The surface this binder covers on the UPF0235 protein Metlim_0128 is made mostly of loops and adjoining strands. It offers a tryptophan on one loop, a patch of prolines, and a scattering of charged side chains. The binder is an 80-residue minibinder that meets this surface with its first and third helices.

Target sequence: MNLEDAVFKSGTGITITLDVSPGSKKTQFPSGYNEWRKAILCRISAPPVDGKANKEIERAVSDFFSIPKRNVSIISGQTSSLKRVLIEGIEPDRAVELLKSSINK

Starting binder sequence: NNGGGDDDEEERRRVIRAMIPHYIGRLRDDLRLARRLIRRAARRGRGALIRLLRSSAYRQFLRDFRNDVRKLIQFIRDNL

Computed backbone of the complex, before any changes:
């Protein structure tokens, strides 16, 4: 598992690559890693309607990293299951550590 | 609860209209990625292609693609 392939330094923070499953029974971030797509898995209970899933993604990521929601934004893939999310205020090594710990449980 | 049957059915149909293209789009995008990666490996030579097709990443793709087909089928069965 090479989580580093999904986490990139960007300015004062990082971008991460997400593979989003909308319409799930329960929201879960992170929910795993997809090595083929090089993306962190994210289950979202909201359907992909009217940006509901995108708002829920931003909230779930904000909660997991303990970063204010205004510092979390989807910067590409608004209409795709494969998304890039900007998270300001965290270093890549710290983010990888947190993600690995959560996924390996 | 304001006449729940018709409003609930309309919301259910709206969700179905959004989820089915999501599943189909995911399958299509995975096939495009696989085609691109296989063609690139083949241009590098037979050895690179064999290494890709034997990789754990390629096996994960095959499992995930099959599972996504199953999820689409189950979604159709449950909602249509």
């Amino acid at each position: 598992m090479n989580l580093e392939d999904a986490v990139f330094k960007s300015g004062t923070g990082i971008t991460i690559t997400l593979d989003v499953s909308p319409g799930s029974k329960k929201t879960q971030f992170p929910s795993g890693y997809n090595e083929w797509r090089k993306a962190i898995l994210c289950r979202i209970s909201a359907p992909p309607v009217d940006g509901k899933a995108n708002k829920e993604i931003e909230r779930a990521v904000s909660d997991f990293f303990s970063i204010p929601k205004r510092n979390v934004s989807i910067i590409s893939g608004q209409t795709s299951s494969l998304k890039r999310v900007l998270i300001e205020g965290i270093e890549p090594d710290r983010a990888v550590e947190l993600l690995k710990s959560s996924i390996n449980k | 609860n304001n006449g729940g049957g018709d409003d609930d059915e309309e919301e259910r149909r709206r969700v179905i209209r959004a989820m089915i293209p999501h599943y189909i789009g995911r399958l299509r995008d995975d096939l495009r990625l696989a085609r691109r990666l296989i063609r690139r490996a083949a241009r590098r030579g037979r050895g690179a292609l064999i290494r890709l097709l034997r990789s754990s990443a390629y096996r994960q793709f095959l499992r995930d693609f099959r599972n996504d087909v199953r999820k689409l089928i189950q979604f159709i069965r449950d909602n249509l």

All the structures are computational predictions, and each outcome is calculated from the modelled interface rather than measured.

## Mutant 1: positions 14 and 18

If I had to sum up R to Q at position 14 plus A to W at position 18 in a word, the prediction would be worse. In the starting binder, R14 forms a salt bridge with target D50 and rests against target V49, while A18 sits on target P48. The mutant cannot be placed reliably, so the lost charge, the added bulk or both could be responsible.

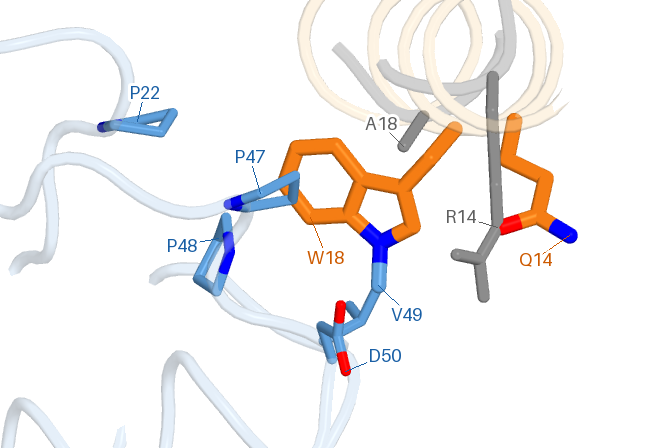
A to W at position 18 and R to Q at position 14, with old side chains gray, new ones orange, and target residues, including P48, V49 and D50, blue. Here and below, any dashes link polar atoms that lie close in one sampled model; some don't hold up in repeat predictions, and the text doesn't count them.

## Mutant 2: positions 26 and 34

As a result of R to A at position 26 and A to M at position 34, predicted affinity falls sharply. Binder R26 normally pairs with target D19, and binder A34 lies against target W36. Alanine cannot make that salt bridge and methionine may crowd the tryptophan, but there is no trustworthy structure to check.

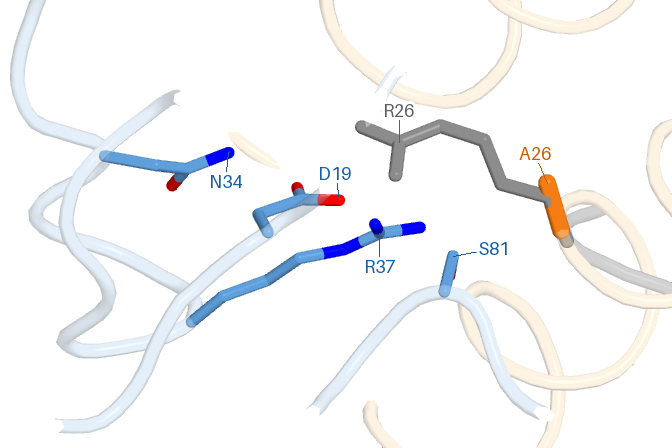
R to A at position 26, near target D19, R37 and S81.

## Mutant 3: position 26

In the modelled complex, R to N at position 26 is a strongly affinity-reducing change. Again the binding geometry is uncertain, but replacing the arginine alone is enough for a large loss. I infer that its reach and positive charge toward target D19 outweigh any repulsion from nearby target R37.

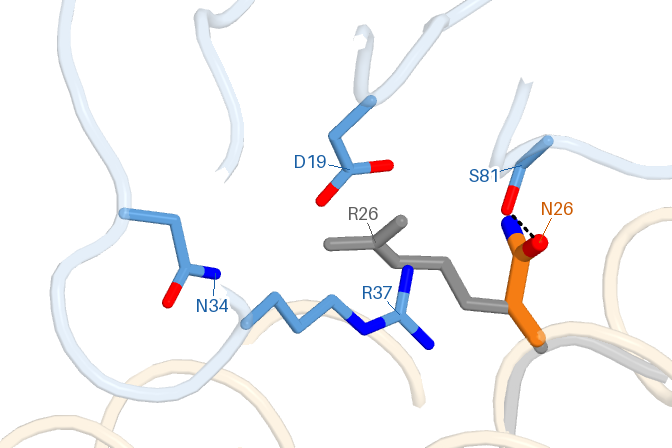
R to N at position 26, near target D19, R37 and S81.

## Mutant 4: position 37

If we introduce L to M at position 37, predicted binding stays about the same. Either side chain leans on target W36, suggesting that a flexible hydrophobic residue can stand in for leucine. New contacts from binder R26 to target S81 and binder L33 to target R37 bring no clear benefit, so the starting design stays.

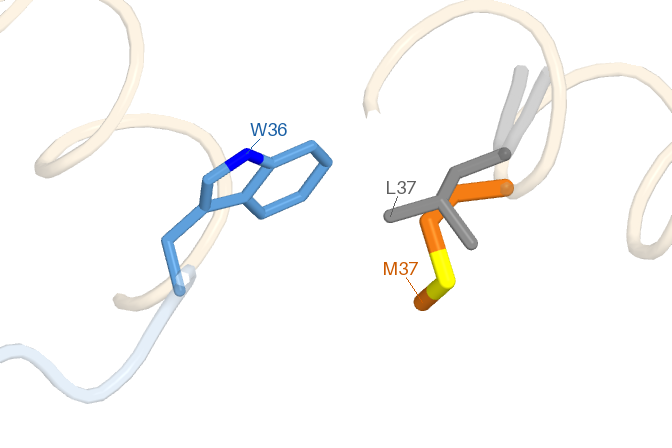
L to M at position 37, beside target W36.

## Mutant 5: positions 22 and 58

In a word, the prediction for H to S at position 22 with Y to F at position 58 is worse. Binder H22 originally touches target P22, and binder Y58 meets target W36. One substitution removes a ring and the other a hydroxyl, and this mutant, which has no dependable placement, cannot separate their effects.

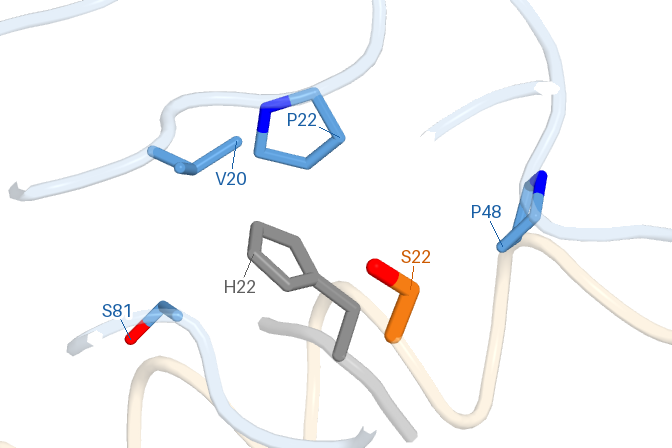
H to S at position 22, with target V20, P22, P48 and S81.

## Mutant 6: position 22

With H to S at position 22 alone, computed affinity holds. Serine only grazes target P22, and binder R14 leaves target V49, but binder R26 gains a hydrogen bond to the backbone of target V20. The histidine looks dispensable, which points to the substitution at position 58, alone or in combination, as the trouble in the previous mutant.

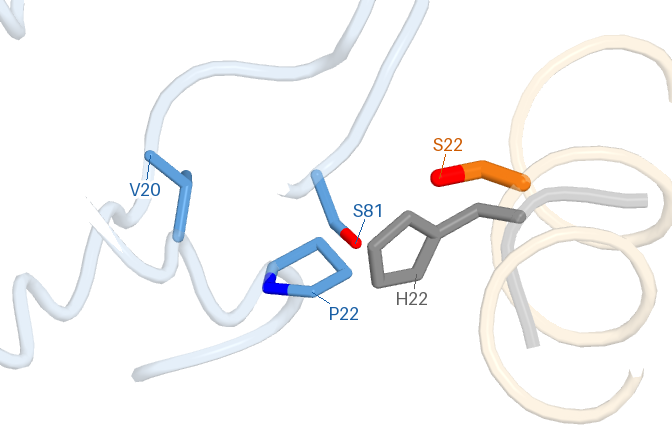
H to S at position 22, with target V20, P22 and S81.

## Mutant 7: positions 30 and 37

The variant with D to F at position 30 and L to F at position 37 is predicted to reduce affinity. It gives up the salt bridge from binder D30 to target R37 and puts a rigid ring where leucine met target W36. Either could hurt, and the modelled complex is too uncertain to say which.

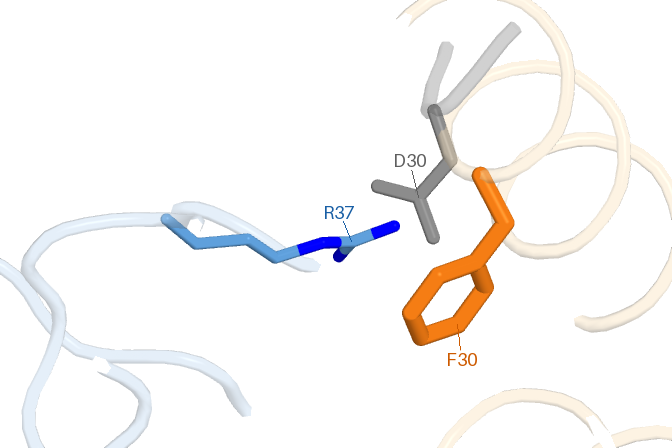
D to F at position 30, beside target R37.

## Mutant 8: position 18

If we introduce A to V at position 18, we can expect looser binding. Alanine fits against target P48, whereas the valine mutant finds no convincing placement. There is probably little room here, which would also fit the earlier mutant carrying tryptophan.

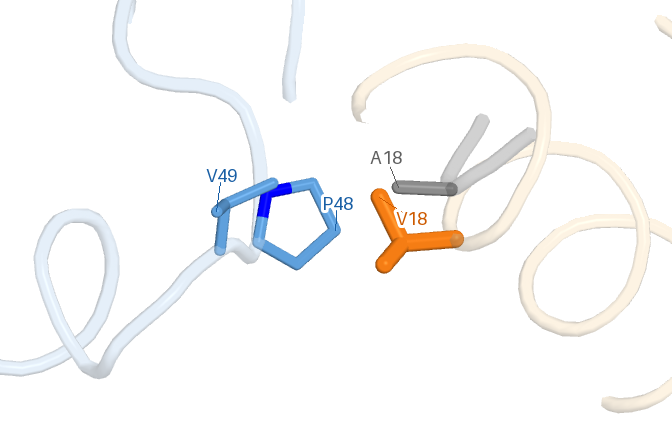
A to V at position 18, beside target P48 and V49.

## Mutant 9: position 11

My word for the predicted effect of E to A at position 11 is neutral. The glutamate only brushes target K52, and alanine makes no lasting contact. Such a marginal interaction apparently contributes little in this design.

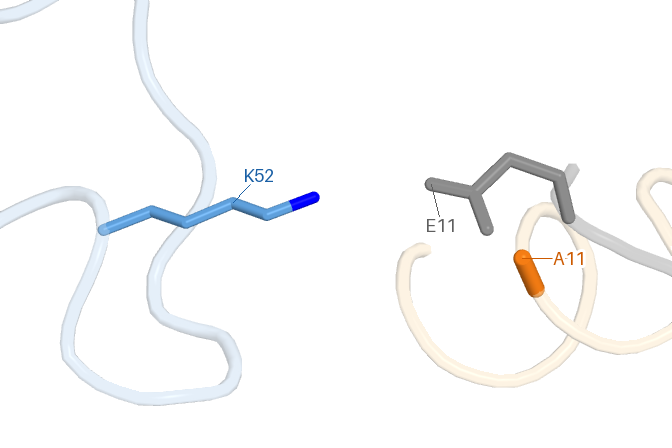
E to A at position 11, near target K52.

## Mutant 10: position 33

As a result of L to Y at position 33, modelled affinity decreases. Binder L33 nestles against target W36, where a larger, polar-tipped ring may fit poorly, though no reliable structure confirms that. The starting sequence remains the best design so far.

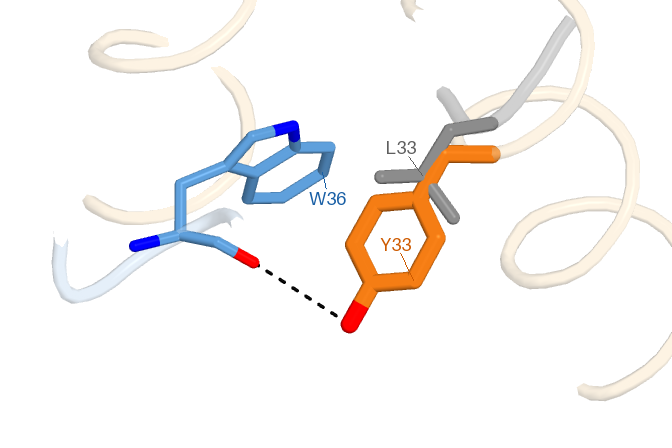
L to Y at position 33, beside target W36.

## Mutant 11: position 64

For the computed complex, D to N at position 64 is a strongly affinity-enhancing change. Aspartate hydrogen-bonds to target N34, which asparagine hardly reaches. However, binder Q60 gains a hydrogen bond to the backbone of target W36, and binder R26 now contacts target S81.

My reading is that a neutral amide of the same size is cheaper to withdraw from water than a carboxylate, especially along a stretch that includes the acidic target E35. This becomes the best design so far.

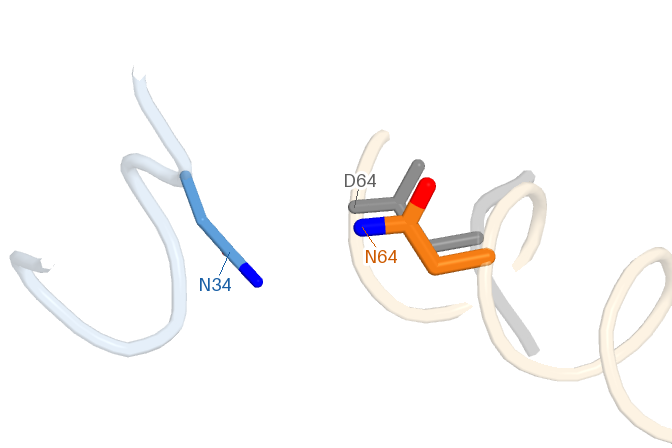
D to N at position 64, beside target N34.

## Mutant 12: position 75

If we add F to Y at position 75, the prediction is tighter binding. Neither ring makes sustained contact with the target. Elsewhere, binder H22 picks up target S81, while binder E11 loses a salt bridge to target K52 and binder Q60 loses its new hydrogen bond. These shifts do not readily explain the gain, but Y75 is carried forward with N64.

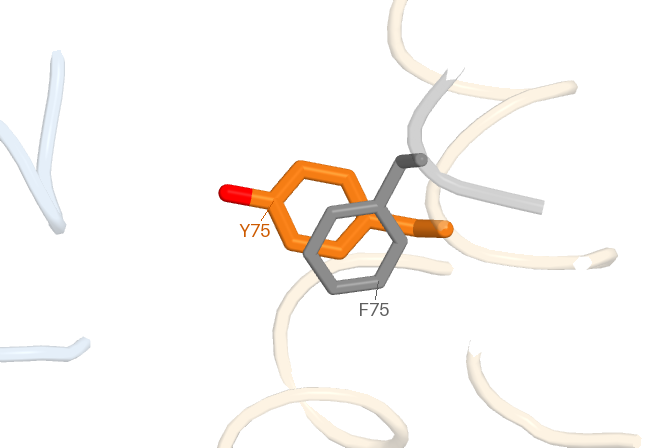
F to Y at position 75, with no target residue near enough to draw.

## Mutant 13: positions 21 and 68

Summed up in a word, P to L at position 21 with D to T at position 68 is predicted to be better. Neither position holds a target contact before or after. Binder E11 regains its bridge to target K52, binder M19 reaches target G23, and binder R26 rearranges its contacts with target R37 and S81.

Removing a proline may regularize the first helix, and removing a charge from the third may also help, but neither is tested alone. Both join the best design so far.

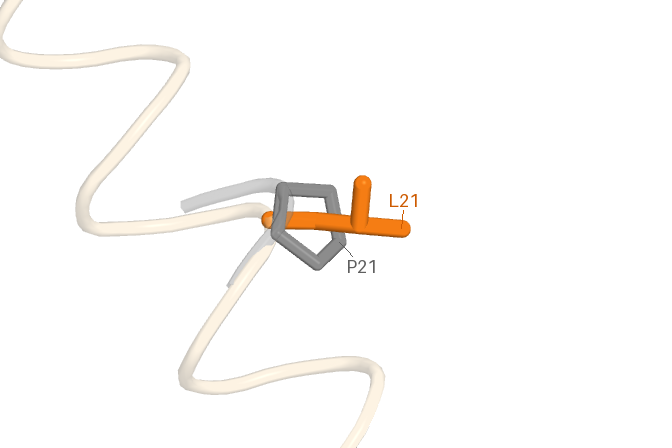
P to L at position 21, with no target residue near enough to draw.

## Mutant 14: position 61

As a result of F to V at position 61, predicted affinity drops steeply. Valine still touches target W36, but binder A34 no longer does, and binder S56 loses its hydrogen bond to target E35. A new salt bridge from binder D29 to target R37 does not compensate. The broad phenyl ring probably seats the tryptophan loop in a way valine cannot.

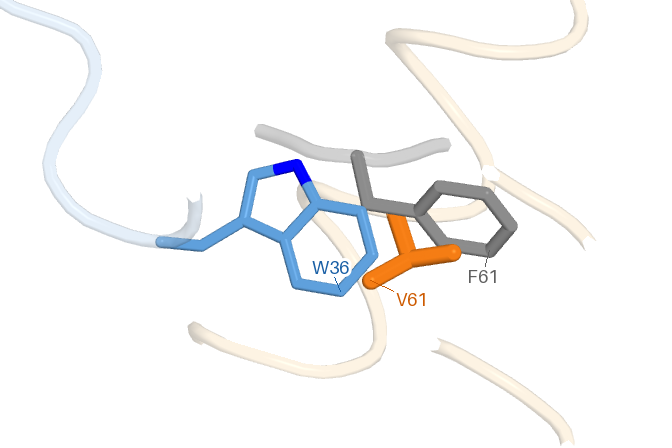
F to V at position 61, beside target W36.

## Mutant 15: positions 34 and 64

In the model, A to F at position 34 with N to D at position 64 is an affinity-reducing change. Phenylalanine keeps alanine's contact with target W36, aspartate restores the hydrogen bond to target N34, and binder R26 loses one to target S81. The earlier result at position 64 makes aspartate a likely contributor, leaving phenylalanine's own effect unknown.

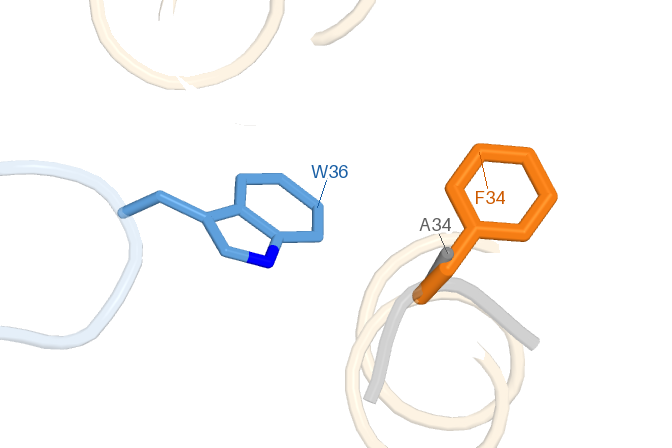
A to F at position 34, beside target W36.

## Mutant 16: positions 15 and 21

If we introduce V to I at position 15 and L to R at position 21, we expect steady binding. Isoleucine rests on target P47 as valine does, and position 21 still has no lasting partner. That fits the idea that avoiding proline there matters more than the choice of replacement. Neither substitution is kept.

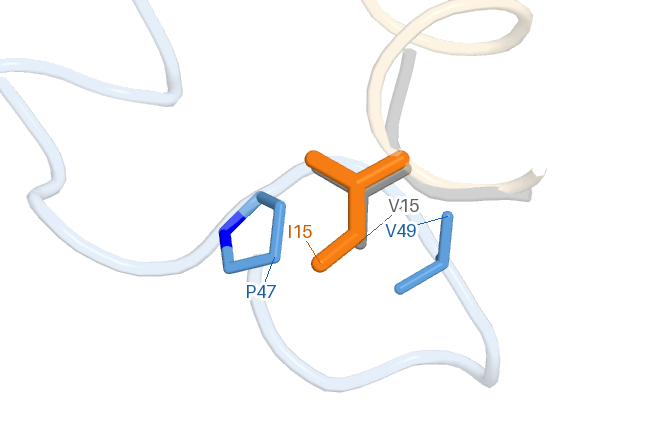
V to I at position 15, near target P47 and V49.

## Mutant 17: position 64

For N to H at position 64, the one-word prediction is worse. Both residues merely skim target N34, and an added contact between binder L33 and target R37 does not explain the loss. Histidine is usually uncharged too, so size or shape probably matters here as well as charge.

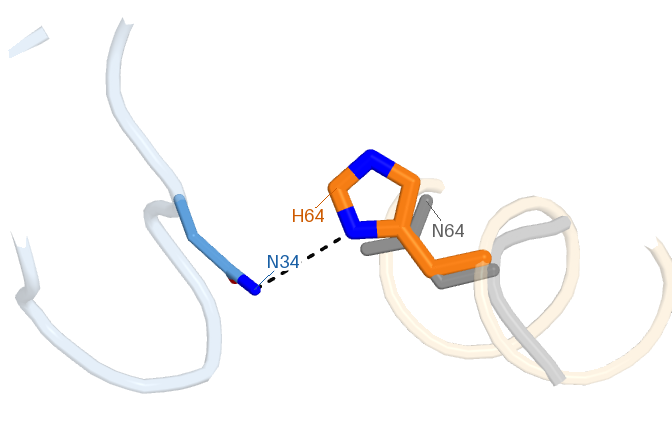
N to H at position 64, beside target N34.

## Mutant 18: positions 57 and 61

With A to F at position 57 and F to L at position 61, computed affinity decreases greatly. Both new side chains contact target W36, but position 57 loses touch with target E35. Binder S56 also loses its hydrogen bond to that glutamate, and binder Y58 comes off the tryptophan. Moving the ring seems to disturb the fit around this loop, although the two effects cannot be separated.

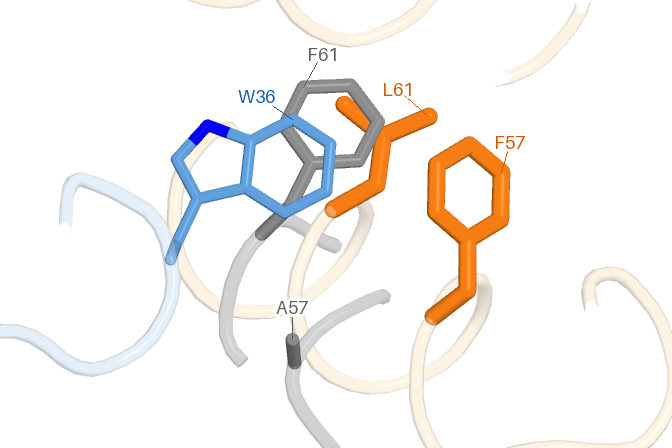
A to F at position 57 and F to L at position 61 around target W36, with the old binder overlaid on the new pose.

## What this target wants from a binder

The best design overall is mutant 13, predicted to bind far better than the start. It carries P to L at position 21, D to N at position 64, D to T at position 68 and F to Y at position 75.

Its sequence: NNGGGDDDEEERRRVIRAMILHYIGRLRDDLRLARRLIRRAARRGRGALIRLLRSSAYRQFLRNFRNTVRKLIQYIRDNL

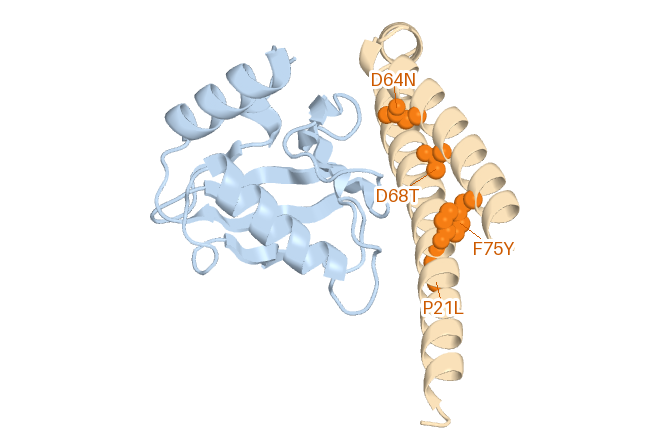
The whole final complex, with the target pale blue, the binder pale orange, and side chains that differ from the start as orange spheres.

The predictions favor a close-fitting hydrophobic cradle for target W36, built from binder L33, A34, L37, A57, Y58 and F61, with binder S56 and Q60 hydrogen-bonding to the same stretch of the target. Keep phenylalanine at 61, leucine rather than tyrosine at 33, and probably tyrosine at 58. Methionine is tolerated at 37, but every mutant that puts a new aromatic ring in this cradle fares worse, though most carry a second substitution.

They also favor arginine at binder position 26, facing target D19, and less certainly aspartate at 30, facing target R37. Over the target's prolines, binder V15, A18 and M19 supply nonpolar contact, and position 18 is best left small. Binder positions 11 and 22 are more forgiving.

At position 64, the models prefer asparagine to either a charged aspartate or a bulkier histidine, even at the price of a direct hydrogen bond. Away from the contacts, they favor tyrosine at 75 and the joint removal of the helix proline at 21 and the aspartate at 68.